# Editing a minibinder against a family C56 peptidase

The target is a family C56 peptidase from Alphaproteobacteria.

Target sequence: MSNLSAFKGKKIAIMVASGFNEEQFLIVQKTILAAEGSYTIISRDIGTTNGWASEKWGLSYPVDQSVSETLAIDYDALIIPGGANQIETLSNDLHVRRILRAFLRENEPVALAGVSTMLLTTIDAAKGRKVAASDADSALLIAAGAEIIDQPTVKDQNLISATSGEAGISDLLEMLAQAIKESAN

Starting binder: SIEEEIDAEIREVLSKLDPKTLESLKEIARNGQVKDHLFKKLMMVLRQALRSKGVSEEEIRERAIRELKAA

A model of the two together, with the target as the first chain:
């Protein structure tokens, strides 16, 4: 019925740092599992990573694989939840940038939620790309060469981006599943 | 000079911003609010733009604040 069945049997990398949007993270996990896919929590954090629950620190989750050991070829897609409190950590990590660059260079499916779309600017990957972004992020993404599409969720071939909100994460996942289906060619 | 090239690159990035975003960044700089999320996002763009010039994050921050106050 939906594209979500494309997750079946797929291995999805969920890359985060402490401060990720916990609500979005949980929706991602639940959606992938319900579609009979699997996920791996990728982080620079050692042991556990801590979510951000609206206005305060939320729960901690086990890290399944270090960013230092992560290879894009081992996964069928990458998704990075939003989270204003994680973005500085992610943007400064050389392995996060290496992994994101690898997925994009190989035309593999990538979904970026909310502020995580700004990560494109850290690897010169915003130029010529069509993305969804909040007003504040839009100005900086345009300065980095992106084209902002006035839609809550945008699919630009293998790159899917969404503004904030629960509805945006659901559409992001549908478009990611569609990209996975297309890449099986 | 290298310093002139760094400042010119910062000004180039700032020149691409819409007036409302630029004014918000100027207010943030005037108030010393370097932990503000918008300022941190500007730093993400500037760090990448200046990566080939061997400039520390602290120097980029200081020069960005200076350019925002001067603009």
């Amino acid at each position: 019925m939906s594209n979500l069945s494309a997750f079946k049997g797929k291995k999805i990398a969920i890359m985060v740092a402490s401060g990720f949007n916990e609500e979005q993270f949980l929706i991602v996990q639940k959606t992938i599992l319900a579609a009979e896919g699997s996920y791996t929590i990728i982080s620079r954090d050692i042991g556990t990573t801590n979510g951000w629950a609206s206005e305060k620190w939320g729960l901690s989750y086990p890290v399944d694989q270090s960013v230092s050991e992560t290879l894009a070829i081992d996964y069928d897609a990458l998704i990075i939840p939003g989270g204003a409190n994680q973005i500085e950590t992610l943007s400064n990590d050389l392995h996060v940038r290496r992994i994101l660059r690898a997925f994009l260079r190989e035309n593999e499916p990538v979904a970026l939620a909310g502020v995580s779309t700004m990560l494109l600017t850290t690897i010169d990957a915003a130029k010529g790309r069509k993305v969804a972004a909040s007003d504040a992020d839009s100005a900086l993404l345009i300065a980095a060469g992106a084209e902002i599409i006035d839609q809550p969720t945008v699919k630009d071939q293998n790159l899917i981006s969404a503004t904030s909100g629960e509805a945006g994460i659901s559409d992001l996942l549908e478009m990611l599943a569609q990209a996975i289906k297309e890449s099986a060619n | 000079s290298i310093e002139e090239e760094i400042d010119a690159e910062i000004r180039e990035v700032l020149s691409k911003l819409d007036p409302k975003t630029l004014e918000s960044l100027k207010e943030i700089a005037r108030n010393g609010q370097v932990k503000d999320h918008l300022f941190k996002k500007l730093m993400m763009v500037l760090r990448q733009a200046l990566r080939s010039k061997g400039v520390s994050e602290e120097e980029i921050r200081e020069r960005a604040i200076r350019e925002l106050k001067a603009a």

Every structure and every effect on binding here is computed, not measured.

## Design 1

How is K16N+L17E+K41I predicted to change binding relative to the parent, the best binder so far?

Prediction: It erodes binding. In the starting binder, Lys16 rests against target Ala143, and Leu17 against Ala139 and Leu140. Binder Lys41 lies along target Val115, Met118 and Leu140 and forms a salt bridge with Asp137, which isoleucine cannot do. The variant cannot be placed reliably, so the cause is uncertain.

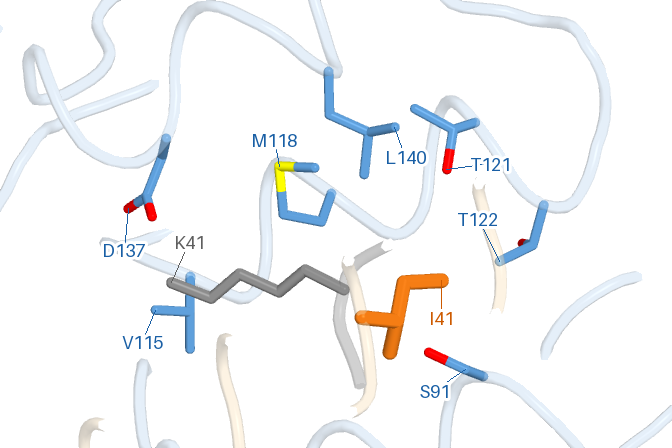
K41I near target Val115, Met118, Asp137 and Leu140, with the old side chain gray, the new one orange and target residues blue. Only one of the repeated predictions is pictured each time, with dashes for its possible hydrogen bonds; the text follows the consensus of the predictions, so the two can differ.

## Design 2

Is R47S expected to improve or worsen binding?

Prediction: Neither; it looks neutral. Binder Arg47, in helix 3, hydrogen-bonds to target Ser91 and Asn92, whereas the short serine makes no lasting contact. Binder Gln48 also loses its hydrogen bond to target Asp124. These bonds seem dispensable, and the parent stays.

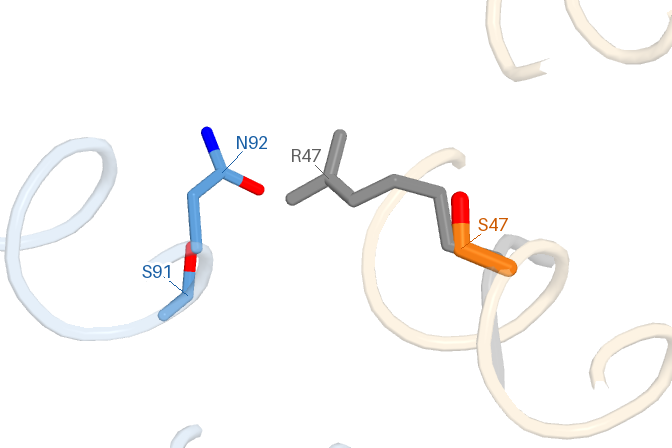
R47S beside target Ser91 and Asn92.

## Design 3

Would R47S+Q48P+E57R be expected to raise or lower binding?

Prediction: Raise it greatly, and this becomes the parent. In binder helix 4, Glu57 sits near the like-charged target Glu88; Arg57 removes that repulsion and lies against Asn92. Pro48 gives up glutamine's hydrogen bond but stays against target Thr122 and Asp124, while Ser47 grazes Thr122. The backbone of binder Met44 gains a hydrogen bond to target Thr121.

Since R47S alone is neutral, the gain probably needs one or both of the other edits.

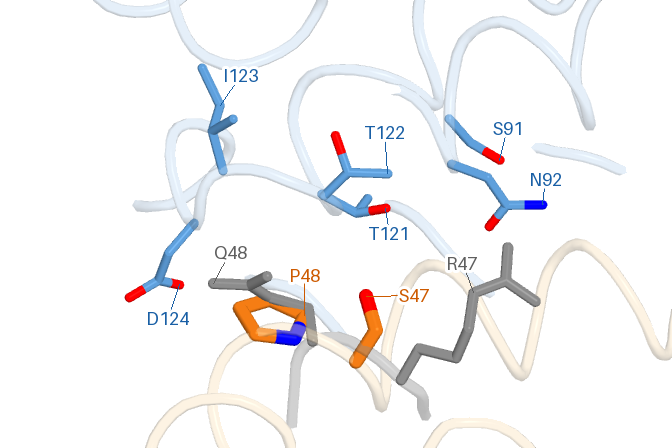
Q48P and R47S with target Ser91, Asn92, Thr121, Thr122 and Asp124.

## Design 4

Does L42D+P48K+R57A show enhanced predicted affinity over the parent?

Prediction: No, it is greatly diminished. Aspartate puts a charge where binder Leu42 meets the hydrophobic target Leu140. Lysine replaces the compact Pro48, and alanine removes the side chain that reaches target Asn92. Any of these could hurt, and no dependable model of the complex emerges.

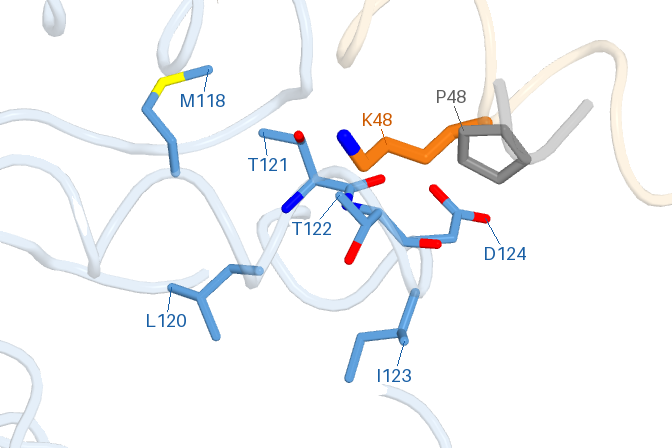
P48K, overlaid on the parent's pose, near target Thr121, Thr122 and Asp124.

## Design 5

Is L17M+T21R+V45L modelled as a tighter or a looser binder than the parent?

Prediction: Much looser. In the parent, Leu17 only brushes the target, Thr21 sits against target Ala139, and Val45 nestles against Thr121 and Leu140. Larger side chains at 21 and 45 may crowd this surface, but without a trustworthy pose that remains a guess.

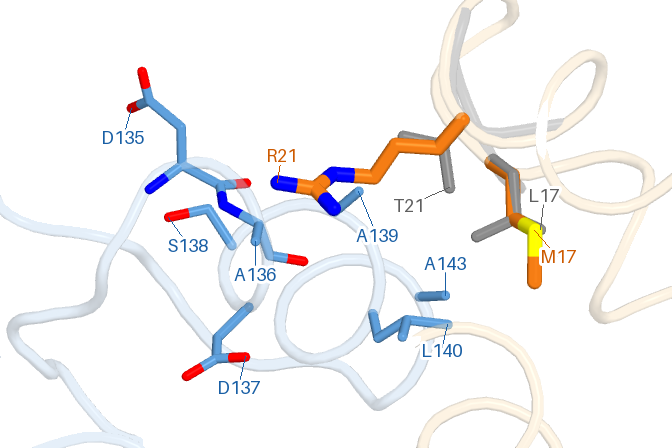
T21R and L17M, overlaid on the parent's pose, near target Ala139, Leu140 and Ala143.

## Design 6

Is predicted binding lower or higher after K40T+P48N+R57H?

Prediction: Lower. Binder Asn48 makes hydrogen bonds to target Asp124 and the Thr121 backbone, but the bond from the binder's Met44 backbone to Thr121 disappears. His57 loses touch with target Asn92, and Thr40 stays against Glu88 without lysine's salt bridge. The new hydrogen bonds apparently fail to offset the other changes.

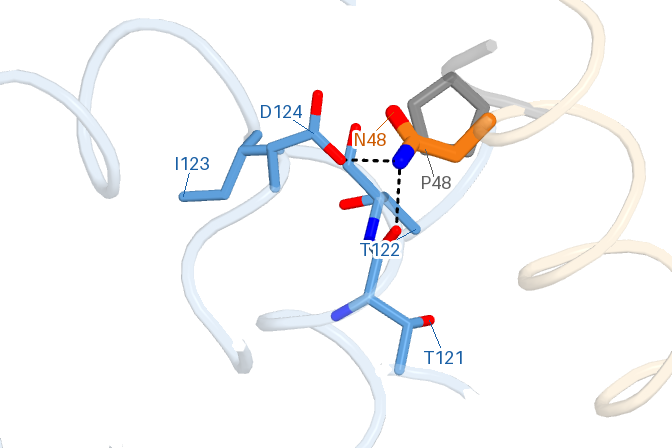
P48N with target Thr121, Thr122 and Asp124.

## Design 7

What is K40I predicted to do to binding?

Prediction: It boosts binding, making this the new parent. Binder Ile40 gives up the salt bridge to target Glu88 but still lies against that residue, and binder His37 gains contact with target Ala84. An exposed salt bridge is often worth little because water competes for both charges, so nonpolar packing may serve better here.

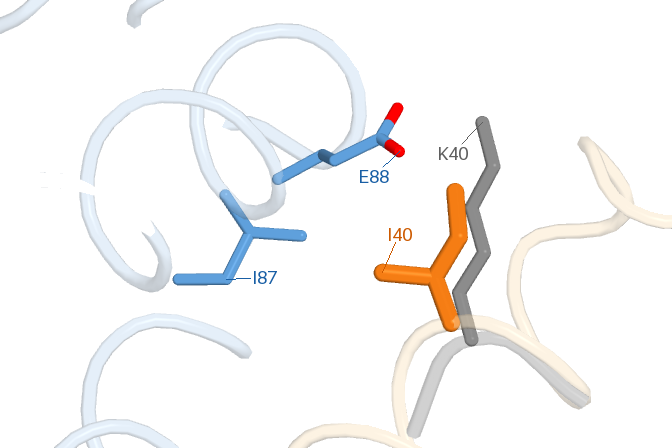
K40I beside target Ile87 and Glu88.

## Design 8

Should we expect L42F to improve or worsen binding?

Prediction: Neither. Binder Leu42 now only skims target Leu140, and the larger phenylalanine makes fuller contact. Binder Pro48 also reaches target Thr121. The added packing brings no clear benefit, so the parent is kept.

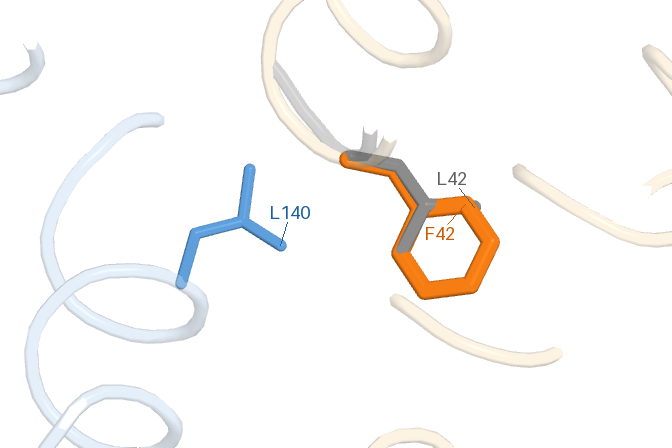
L42F next to target Leu140.

## Design 9

Relative to the parent, would V13A+K16R+R51E be expected to raise or lower binding?

Prediction: Lower it, most likely. Binder Arg51 sits near the like-charged target Arg97 and Arg101, and Glu51 turns that repulsion into a salt bridge with Arg97. However, it loses arginine's packing against Arg97 and hydrogen bond to the target's Thr122 backbone.

In binder helix 1, Ala13 loses valine's faint contact with target Ala143, while Arg16 adds a hydrogen bond to that residue's backbone. The losses may outweigh the better charge pairing, though no edit is isolated.

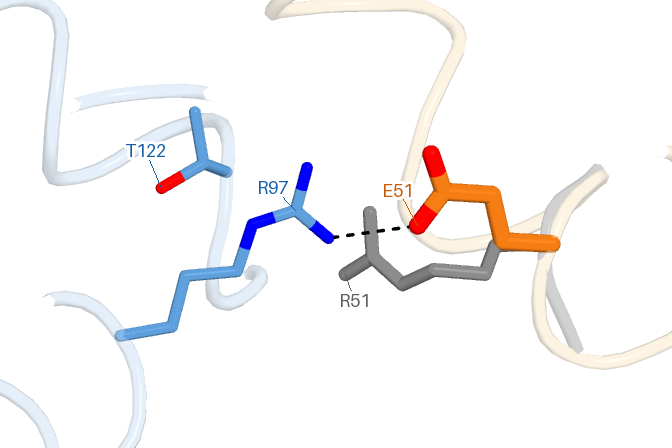
R51E with target Arg97 and Thr122.

## Design 10

Does the V45A variant have enhanced predicted affinity?

Prediction: No, it is sharply diminished. Binder Val45 fits against target Thr121 and Leu140, which alanine scarcely reaches, and binder Lys41 also loses contact with Leu140. Removing valine's two methyl groups probably leaves a gap in the hydrophobic center of the interface.

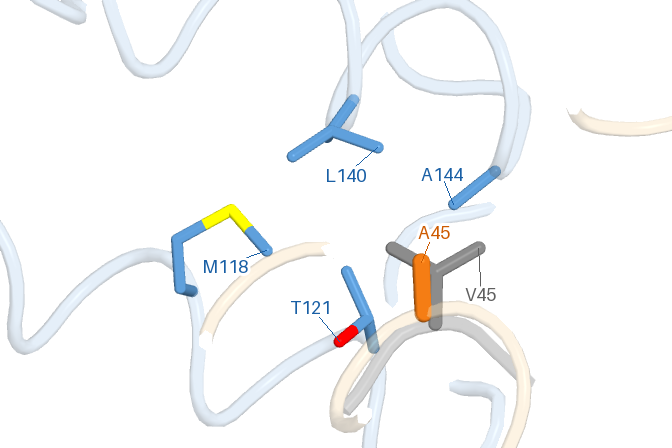
V45A among target Met118, Thr121, Leu140 and Ala144.

## Design 11

Is I40R+M44R+P48R predicted to bind more tightly or more loosely than the parent?

Prediction: Far more loosely, with no credible pose. In the parent, Met44 is surrounded by target Ile87, Ser91, Met118, Leu119 and Thr122. Burying a charge in that largely nonpolar pocket is a plausible cause, but the binder also loses Ile40 against target Glu88 and Pro48 against Thr122 and Asp124.

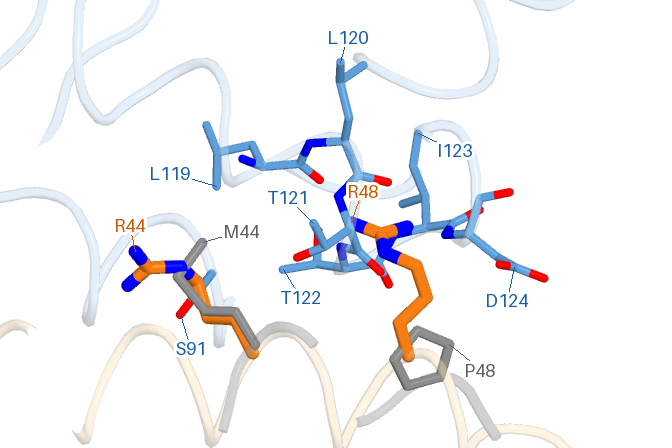
M44R and P48R, overlaid on the parent's pose, near target Ser91, Leu119, Thr122 and Asp124.

## Design 12

After L42F+S47D+R57K, is computed binding lower or higher?

Prediction: Essentially the same, so the parent stands. Binder Asp47 forms a salt bridge with target Arg97, Lys57 hydrogen-bonds to Asn92, and Phe42 rests on Leu140. Meanwhile, binder Arg51 stops packing against target Arg97, and Pro48 against Thr122. Gains and losses may cancel.

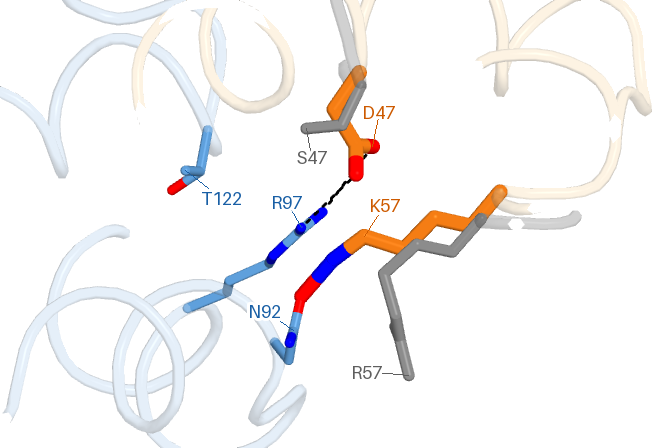
R57K and S47D with target Asn92, Arg97 and Thr122.

## Design 13

How does L42F+K53Y+I60L change predicted binding?

Prediction: It boosts binding, and all three edits carry forward. Binder Phe42 again meets target Leu140, while binder Lys41 trades contact with Leu140 for Val115. Binder positions 53 and 60 have no persistent target contact before or after. Because L42F alone is neutral, they may help indirectly, perhaps by settling helices 3 and 4, but the contacts do not explain the gain.

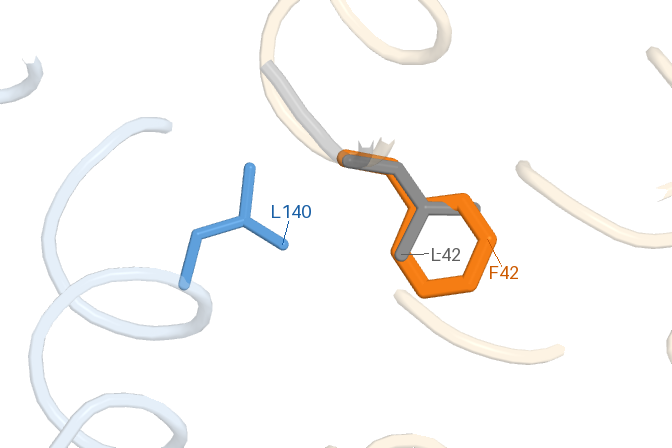
L42F beside target Leu140.

## Design 14

With Phe42 now in the parent, is V45A expected to improve or worsen binding?

Prediction: Worsen it severely. Binder Ala45 again falls short of target Thr121 and Leu140, though binder Ser47 gains contact with Thr122. The nearby phenylalanine does not appear to make up for the missing valine.

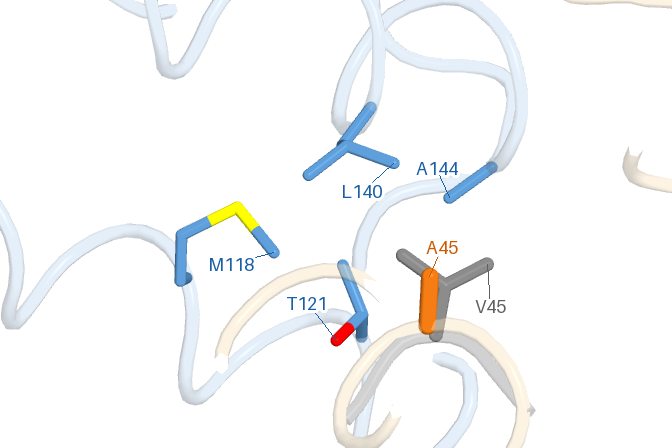
V45A with target Met118, Thr121, Leu140 and Ala144.

## Design 15

Would H37M be expected to raise or lower binding?

Prediction: Neither; it would likely leave binding unchanged. Binder His37 touches target Ala84, and the flexible methionine extends to Ile87 too. Binder Lys41 gains packing against target Asp137 and Leu140. Here too, extra contact brings no clear advantage, and His37 stays.

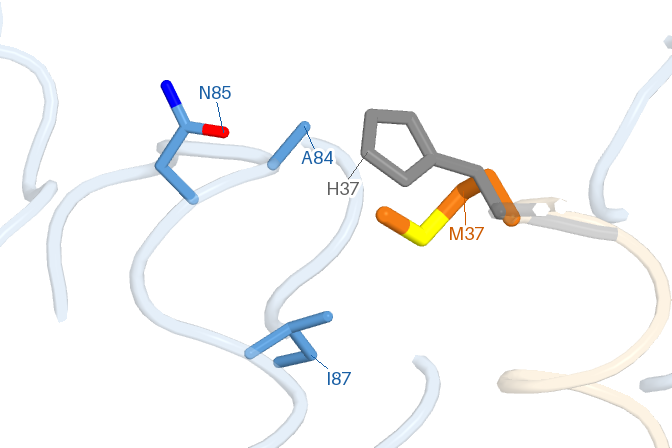
H37M near target Ala84, Asn85 and Ile87.

## Design 16

Does L38P enhance predicted affinity over the parent?

Prediction: No, it diminishes it greatly. Binder residue 38 only grazes target Leu140 as either leucine or proline, so the contacts do not explain the drop. Proline lacks a backbone NH and may distort helix 3 here, or the binder's own fold may need leucine. Its presence at 48 shows that tolerance depends on position.

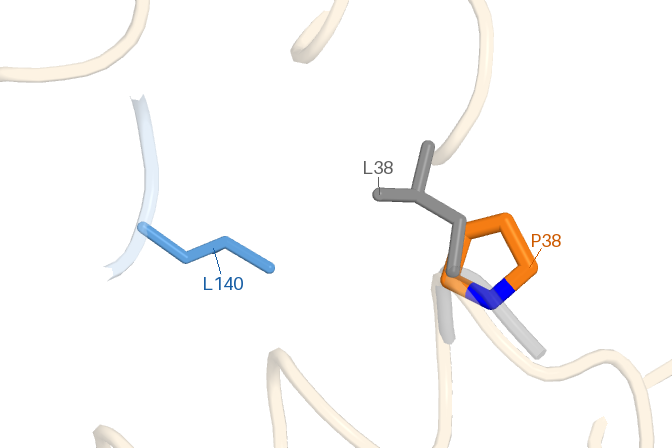
L38P near target Leu140.

## What this target wants from a binder

The best binder is design 13, carrying K40I+L42F+R47S+Q48P+K53Y+E57R+I60L. It has a confidently modelled interface and is predicted to bind far better than the start.

Final binder: SIEEEIDAEIREVLSKLDPKTLESLKEIARNGQVKDHLFIKFMMVLSPALRSYGVSREELRERAIRELKAA

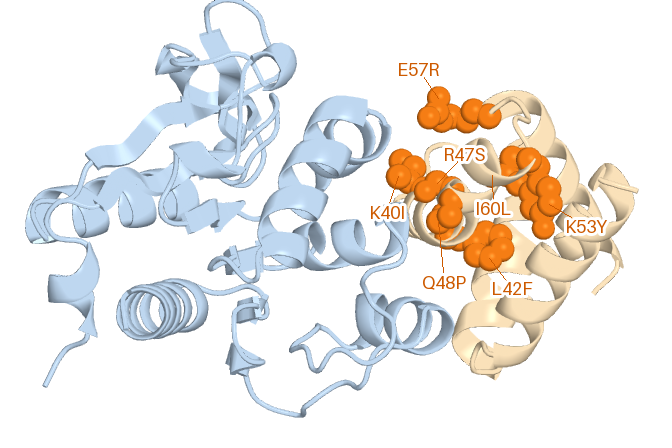
The final complex, with the target pale blue, the binder pale orange and side chains that differ from the start as orange spheres.

The predictions favor a closely fitted, largely nonpolar face on binder helix 3. Val45 against target Thr121 and Leu140 has the clearest support. The best design also keeps Met44 in the pocket around target Met118 and Lys41 paired with Asp137, though neither is tested alone. Isoleucine beats lysine at binder position 40, while 42 accepts leucine or phenylalanine and 37 accepts histidine or methionine.

Toward the polar edge, the predictions favor binder Pro48 against target Thr122 and Asp124, Arg51 reaching the Thr122 backbone, and arginine or perhaps lysine at 57 beside Asn92. These preferences, like those for Tyr53 and Leu60, come from combined edits. Binder position 47 seems tolerant.

The predictions argue against alanine at binder position 45 and proline at 38 and, less certainly, against charges at 42 or 44 and long basic side chains at 48. An added salt bridge or hydrogen bond does not guarantee better predicted binding, particularly when existing packing is lost.